# An antibody Fv against heat shock protein 15

The target was heat shock protein 15 from Pseudomonadota, a small bacterial RNA-binding protein. The site combined its N-terminal loop, several strands with their adjoining loops, and two helical patches.

Target sequence: MPSDVEAIRLDKWLWAARFYKTRSLASDAINGGKVHVNGQRTKAAKDIKIGTEITINKNGYTWHIAVTALTGQRRPAKEADLLYQETPESHNKRQHQIQAEREQKELLGFSGIDHKPNKKDRRLIHRFKHS

Starting Fv: VH: QVQLQESGPGLVKPSETLSLTCTVSGFSILTSKLHWVRQAPGKGLEWLGVITGSGSTSYNTPFTSRLTISVDTSKNQFSLKLSSVTAADTAVYYCARQSFISIDHWGQGTLVTVSS VL: EIVLTQSPDFQSVTPKEKVTITCRASQSVSDNVHWYQQKPDQSPKLLIKHATTLESGIPSRFSGSGSGTDFTLTINSLEAEDAATYYCQQQQALPYTFGQGTKLEIK

This is the structural model for those sequences.
């Protein structure tokens, strides 16, 4: 469904940018307070424009982004980050959190088991935590 | 602090490939977008394309068949390759950073002359 | 593609005068226009972002206005150092585009 180049619904944009797998999931996250626009709780039908600041809390991580492109179509993963710009602070905080969690998990695994989980077990644990 | 520096050959022969590198420091390449912009002598600015730290690109329409922009995050470098050049591609080439919604830092530019 | 047309192409101006440069887009760009200053032999420098927001470090004599298709850069009391070429740029839609430029010279 084509939309005005100047504005698009928040739930549709989040789905198009691949933050959520479906519009329904995006709407649920917005209504549940996991997504804020310009620092405020909002509704799934909120129109956003280029320059709109969005905070997304998902899976224990936070993204602070600005909208840099609008589309009514879900984009391939390799194009999705052309639609937004994340702040350096947000990215760095999330990467440090991911690394700290990985390091803590390695320490707990080392102290609690016979020391060498196989490569596959480590990948599964990593993938589960980040999905 | 934020620095962008273009480098590459200043002279390229017609029909060959123009190849430039932008080396960056003072900011996270992963949370920025890099633009390439050129300026023919005595002319205005011409937007060539943009790349994200993950490698997503978009090119200006006249260049889609000739232009490749790439990124090497381990080296803090962005590259531009423009194939099949002619004298019309003679210009100062700039790399420039977009940190949020606008291009806020530019390299000093490097002149590339296309001549036999 | 969104074409930006600036007016005038060139203007010779007297210090202390008010200068107005316009930028017209071929279709709506909302408020996603940015203004750049380029002095001779220098890289462009961001002046105004998002049509009206003054970039940090830019003198208050510069201001921007407009939305949709018509935008204006104003220099309220021109100084000699403002002799430069000025470009508008849109980031509403890819491919991004620049206006053709407006050159200001000081009398």
């Amino acid at each position: 469904m084509p939309s005005d180049v100047e504005a698009i619904r928040l739930d549709k944009w989040l789905w198009a940018a691949r933050f959520y797998k479906t519009r329904s999931l995006a709407s649920d996250a917005i209504n549940g307070g996991k997504v804020h626009v310009n620092g405020q709780r909002t509704k799934a039908a909120k129109d956003i424009k280029i320059g709109t600041e969005i905070t997304i809390n998902k899976n224990g991580y936070t993204w602070h982004i600005a909208v840099t492109a609008l589309t009514g179509q879900r984009r391939p993963a390799k194009e999705a980050d052309l639609l937004y710009q994340e702040t350096p602070e947000s990215h760095n905080k999330r990467q440090h959190q991911i690394q700290a969690e990985r390091e803590q998990k390695e320490l707990l695994g080392f102290s609690g088991i016979d020391h060498k989980p196989n490569k596959k077990d480590r990948r599964l644990i990593h993938r589960f935590k980040h999905s | 602090q934020v620095q962008l520096q273009e480098s590459g050959p200043g002279l390229v022969k017609p029909s060959e490939t123009l190849s430039l590198t932008c080396t960056v420091s003072g900011f996270s390449i992963l949370t920025s977008k890099l633009h390439w912009v050129r300026q023919a002598p005595g002319k205005g600015l011409e937007w060539l394309g943009v790349i994200t730290g993950s490698g997503s690109t978009s090119y200006n329409t006249p260049f889609t068949s000739r232009l490749t922009i790439s990124v090497d995050t381990s080296k803090n470098q962005f590259s531009l390759k423009l194939s099949s050049v002619t004298a019309a591609d003679t210009a100062v080439y700039y790399c420039a950073r977009q940190s949020f919604i606008s291009i806020d830092h530019w390299g000093q530019g490097t002149l590339v002359t296309v001549s036999s | 593609e969104i074409v930006l047309t600036q007016s005038p192409d060139f203007q010779s101006v007297t210090p202390k005068e008010k200068v107005t440069i316009t930028c017209r887009a071929s279709q709506s760009v909302s408020d996603n226009v940015h203004w750049y200053q380029q002095k001779p032999d220098q890289s462009p420098k961001l002046l105004i972002k998002h049509a009206t927001t003054l970039e940090s470090g830019i003198p208050s004599r510069f201001s921007g206005s407009g939305s949709g298709t018509d935008f204006t850069l104003t220099i309220n009391s021109l100084e000699a150092e403002d002799a430069a070429t000025y470009y508008c740029q849109q980031q509403q839609a890819l491919p991004y585009t620049f206006g053709q430029g407006t050159k200001l010279e000081i009398k």

Every gain, loss or tie described here, like every structure, was computed rather than measured. Numbering is sequential along each chain, and binder residues are marked VH or VL. Each variant was built on and compared with the incumbent, the best design up to that point.

## The third loops of VL and VH

VL Leu94→Phe changed a CDR-L3 residue that had no lasting contact with the target. The variant was predicted to bind more tightly and became the incumbent. The phenylalanine found no consistent partner in this model either, so the contacts left the gain unexplained.

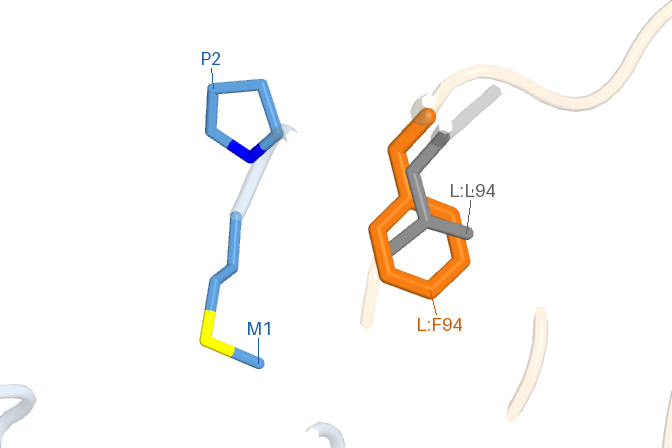
VL Leu94→Phe, with the old side chain in gray, the new one in orange, and target Met1 and Pro2 in blue. Throughout, dashed lines are the polar contacts of just the one model drawn; the text counts only contacts that most of the models share.

In CDR-H3, VH Ile101→Thr replaced a side chain resting against target Ile50 and Gly51. The result was a predicted gain, and the mutation was carried forward. Threonine kept the Ile50 contact, while neighboring VH Phe100 acquired a backbone hydrogen bond to target Gln85. The smaller residue may have let the loop settle against that strand.

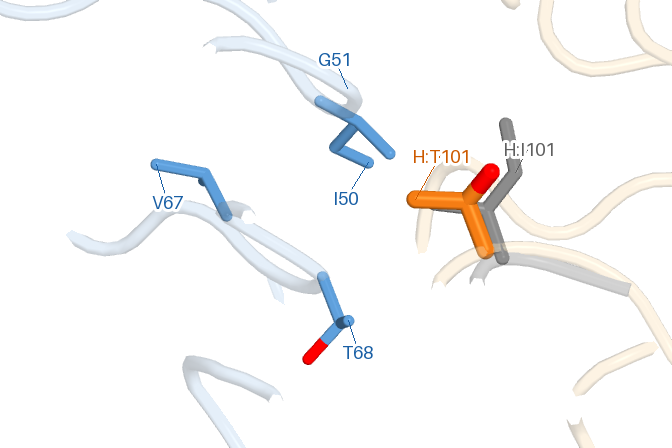
VH Ile101→Thr beside target Ile50, Gly51, Val67 and Thr68.

## CDR-H1, CDR-H2 and the CDR-L3 edge

VH Leu30→Ser altered a CDR-H1 residue that lay against target His91. By the model, this variant was less likely to bind, and leucine stayed. Serine only grazed the histidine, and the bond from VH Phe100 to target Gln85 disappeared. Leucine's nonpolar bulk probably helped seat the loop on the helix.

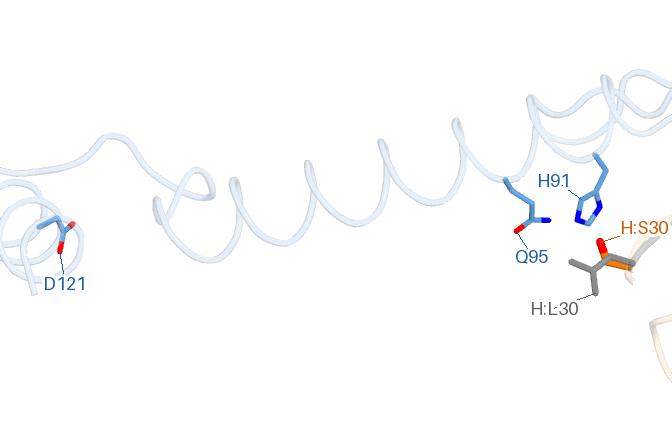
VH Leu30→Ser with target His91, Gln95 and Asp121.

VH Ser56→Glu replaced a CDR-H2 serine that hydrogen-bonded to target Asp81 and the Lys78 backbone and touched Leu82. A large predicted loss ruled it out. Glutamate lay against Lys78, Glu79 and Asp81 and bonded to the Asp81 backbone, but VH Thr52 lost its own bond to Asp81. Crowding was a likely cause, compounded by two negative charges sitting close together.

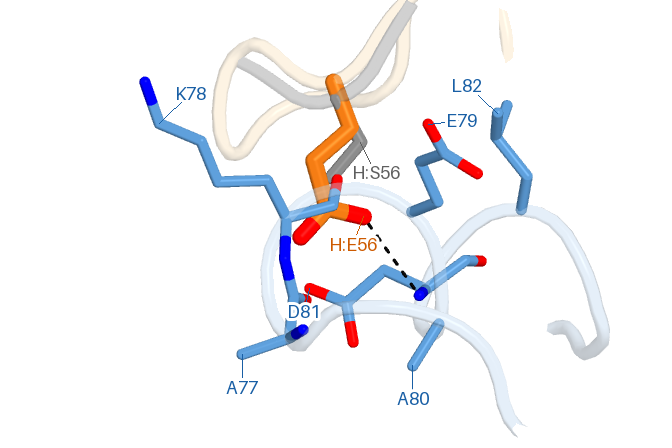
VH Ser56→Glu along target Ala77 through Leu82.

VH Thr31→Arg changed a residue that contacted target His91 and bonded through its backbone to Gln85. The variant was predicted to bind much more weakly and was dropped. Arginine preserved both contacts and reached Pro88, while VH Lys33 bonded to target Gln85 and VL Phe94 met target Ala69. However, VH Phe100 lost its bond to Gln85, suggesting that the long side chain shifted the fit along the strand.

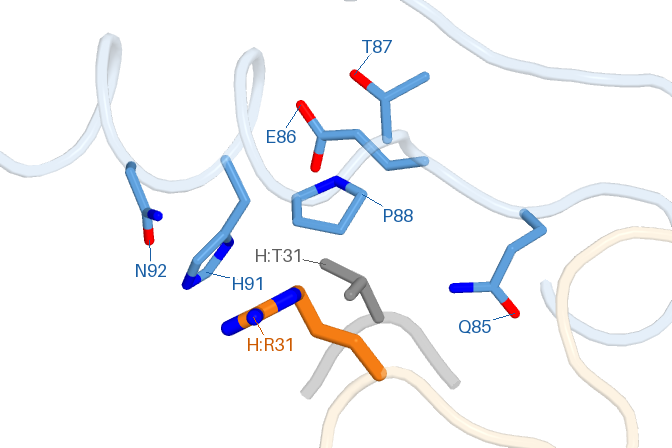
VH Thr31→Arg near target Gln85, Pro88 and His91.

VL Ala93→Lys put a charge at a position with no persistent target contact. Predicted binding was essentially unchanged, and alanine was retained. Lysine also engaged nothing consistently, presumably remaining in solvent.

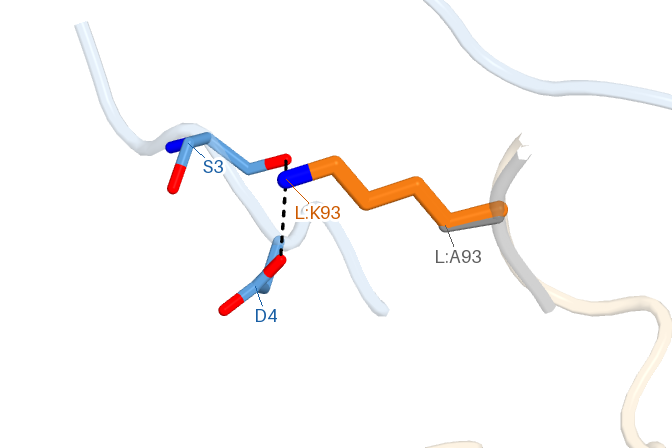
VL Ala93→Lys with target Ser3 and Asp4.

VH Thr31→Asp placed an acid where threonine met target Gln85 and His91. The model rated it far less likely to bind, so the incumbent stood. Aspartate kept the backbone bond but touched Pro88 instead of His91. As with arginine, VH Lys33 gained a bond to target Gln85 while VH Phe100 lost one. Similar results from opposite charges suggested that threonine's compact, neutral shape mattered.

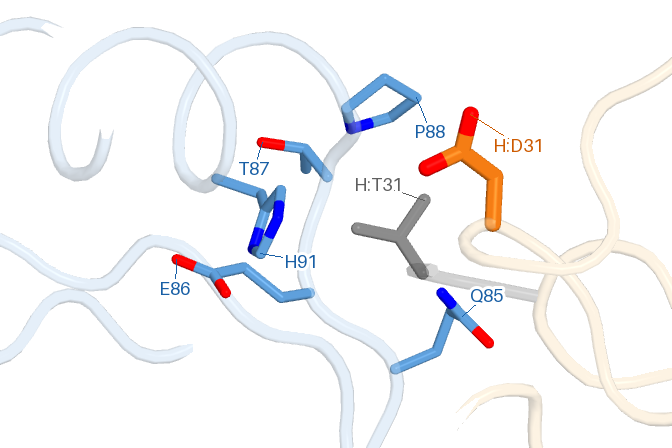
VH Thr31→Asp near target Gln85, Pro88 and His91.

VH Ser56→Arg exchanged the serine contacting target Lys78, Asp81 and Leu82 for a long, basic residue. The predicted loss was large, and serine remained. The complex could not be placed reliably, so no new contacts could be assigned. Taken with glutamate, the result pointed to limited room beside Asp81, whatever the charge.

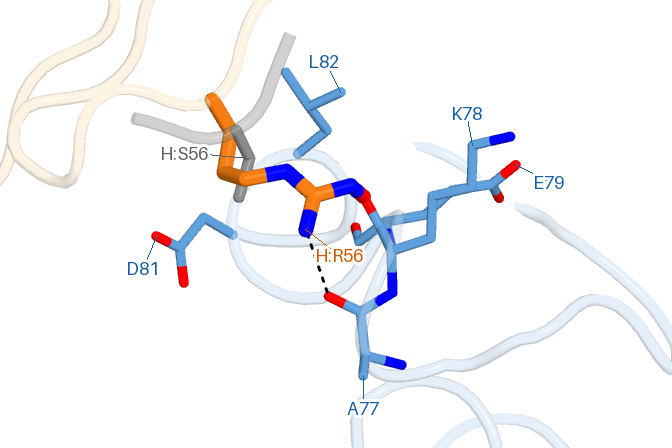
VH Ser56→Arg with target Lys78, Glu79, Asp81 and Leu82.

VH Lys33→Gln replaced a CDR-H1 lysine that leaned on target Leu82 and bonded to the Tyr84 backbone. This variant was more likely to bind, by the model, and took over as incumbent. Glutamine hydrogen-bonded to target Thr68 and the backbones of both Leu82 and Tyr84. Its amide can donate and accept hydrogen bonds, whereas lysine's amine only donates, which probably suited this cluster of polar groups.

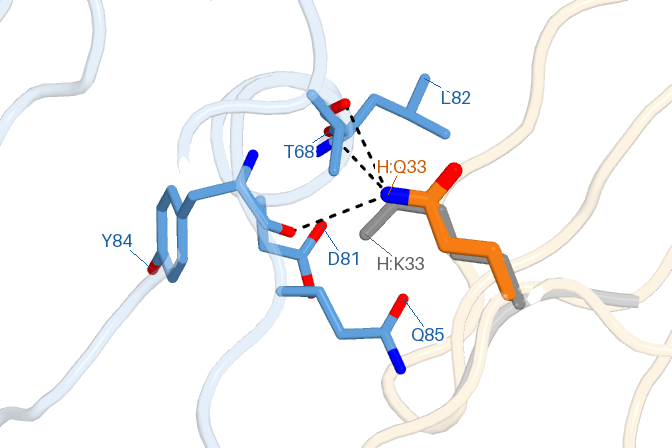
VH Lys33→Gln among target Thr68, Leu82, Tyr84 and Gln85.

VH Thr52→Phe altered a CDR-H2 residue that bonded to target Asp81 and fitted against both Asp81 and Leu82. Binding was predicted to be far weaker, and the mutation was discarded. No dependable binding geometry emerged. The ring lacked threonine's hydroxyl and was plausibly too bulky for this close approach to the helix.

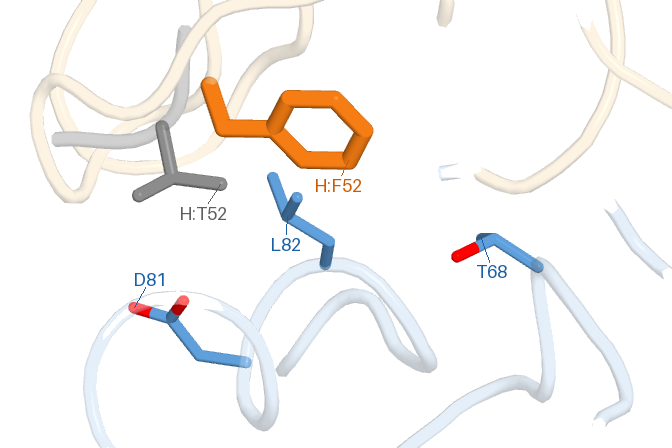
VH Thr52→Phe with target Thr68, Asp81 and Leu82.

## The VL loops and the VH contacts around target Leu82

VL Phe94→Leu restored the starting residue at a position where the incumbent's ring now rested on target Met1. The reversion brought a predicted loss, so phenylalanine stayed. Leucine held no stable contact, suggesting that it was too short to reach the target from here.

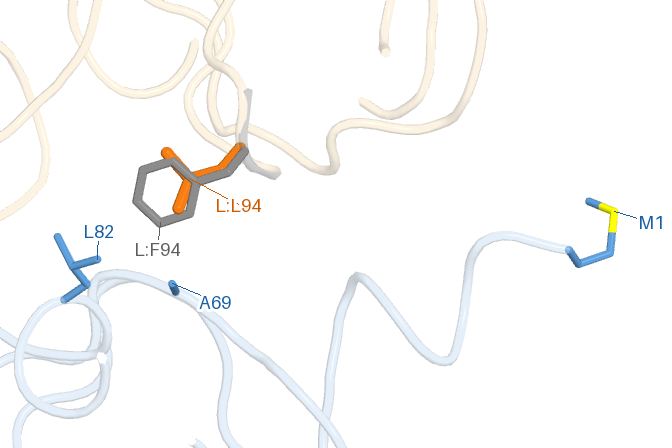
VL Phe94→Leu with target Met1, Ala69 and Leu82.

VL Asp31→Asn neutralized a CDR-L1 residue that only brushed target Lys49 in the incumbent. The prediction hardly moved, and aspartate was kept. Asparagine had no regular partner. The salt bridge to Lys49 seen in the starting model thus appeared dispensable.

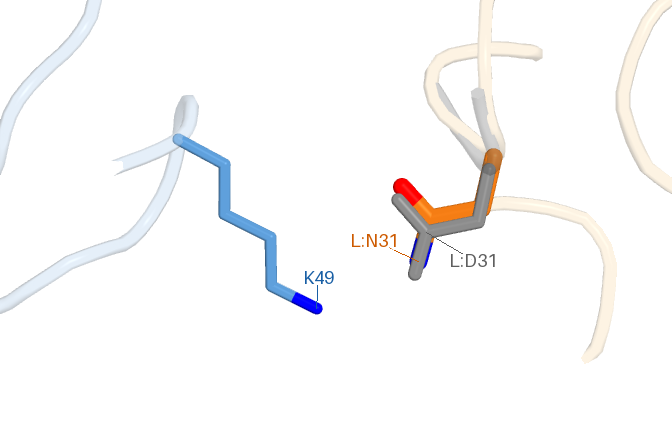
VL Asp31→Asn beside target Lys49.

VH Thr57→Val removed the hydroxyl from a residue in marginal contact with target Leu82. The variant was about as likely to bind, by the model, and was not adopted. Valine skimmed Lys78 and Leu82, and VH Phe100 picked up a contact with target Glu53. A swap between similar shapes at the rim probably disturbed little.

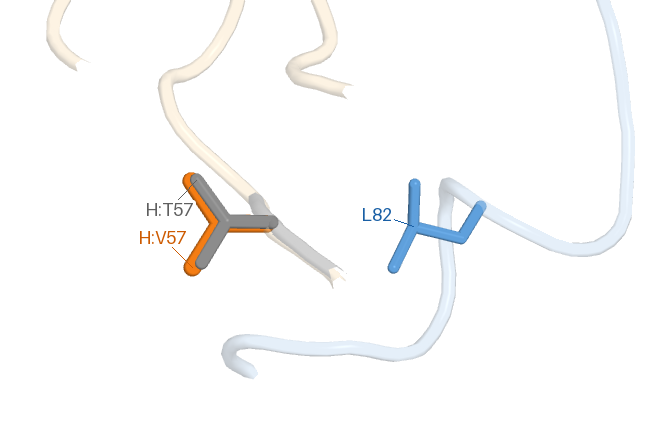
VH Thr57→Val beside target Leu82.

VL Phe94→Arg exchanged the ring lying on target Met1 for a flexible, charged side chain. Predicted binding stayed level, leaving the incumbent in place. Arginine hydrogen-bonded to the target Leu82 backbone instead. Its length may have allowed one contact to substitute for another, which leucine had not achieved.

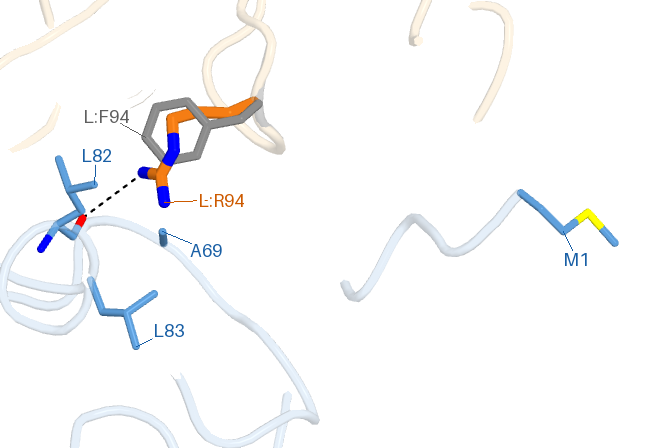
VL Phe94→Arg with target Met1, Ala69, Leu82 and Leu83.

VL Ala93→Trp enlarged a residue that by then touched target Ser3. There was no clear predicted gain or loss, and alanine remained. Tryptophan spread across Ser3, Asp4, Val5 and Glu6. Covering more of this largely polar, possibly mobile terminal loop seemed to add little.

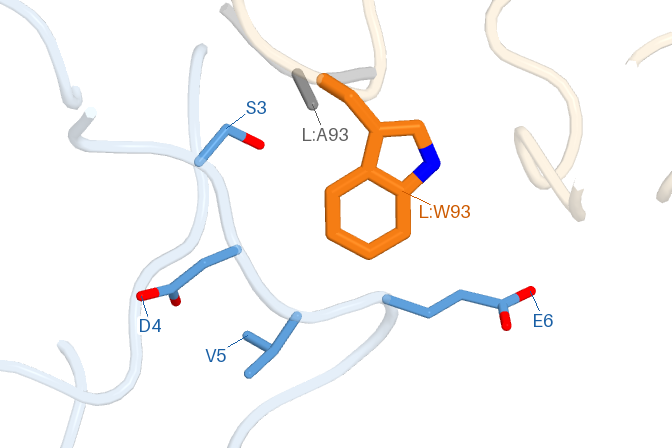
VL Ala93→Trp along target Ser3, Asp4, Val5 and Glu6.

VH Gln33→Ile replaced the amide bonded to target Thr68 and the Leu82 and Tyr84 backbones. The variant was predicted to bind more weakly and was set aside. Isoleucine sat against Thr68 and Gln85 but made none of those hydrogen bonds, and nonpolar contact apparently could not compensate.

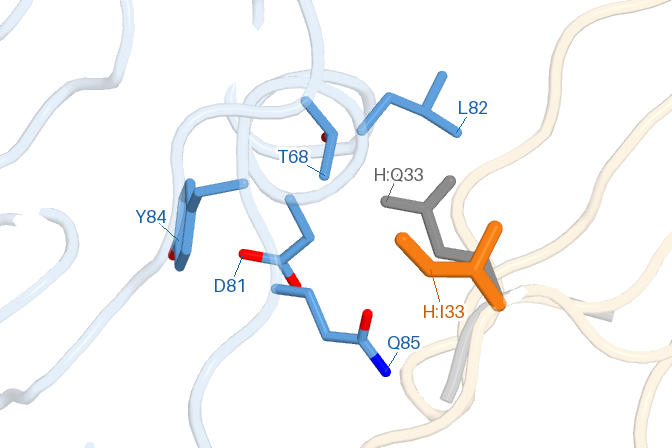
VH Gln33→Ile among target Thr68, Leu82, Tyr84 and Gln85.

## The interface as a whole

The best design carried VH Lys33→Gln / VH Ile101→Thr / VL Leu94→Phe. It was predicted to bind much more tightly than the starting Fv, and its interface was modelled with confidence.

Final Fv: VH: QVQLQESGPGLVKPSETLSLTCTVSGFSILTSQLHWVRQAPGKGLEWLGVITGSGSTSYNTPFTSRLTISVDTSKNQFSLKLSSVTAADTAVYYCARQSFTSIDHWGQGTLVTVSS VL: EIVLTQSPDFQSVTPKEKVTITCRASQSVSDNVHWYQQKPDQSPKLLIKHATTLESGIPSRFSGSGSGTDFTLTINSLEAEDAATYYCQQQQAFPYTFGQGTKLEIK

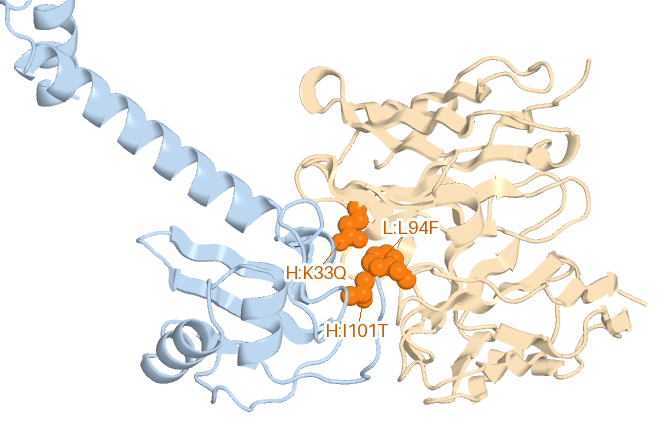
The final complex, with the target in pale blue, the binder in pale orange, and side chains differing from the start as orange spheres.

The predictions favored a binder centered on compact, polar VH residues. Target Asp81 was met by the small hydroxyl side chains of VH Thr52, Ser54 and Ser56, although Ser54 was never varied. A neutral amide at VH 33 suited target Thr68 and the nearby backbone. Threonine was preferred at VH 31 and 101, and leucine at VH 30 against target His91, perhaps partly because they supported the backbone bond from VH Phe100 to target Gln85.

The VL side was more permissive: phenylalanine or arginine served at VL 94, while the mutations at VL 31 and 93 made little difference. The predictions argued most strongly against charged residues at VH 31, long charged ones at VH 56 and an aromatic ring at VH 52, and less strongly against serine at VH 30, isoleucine at VH 33 and leucine at VL 94.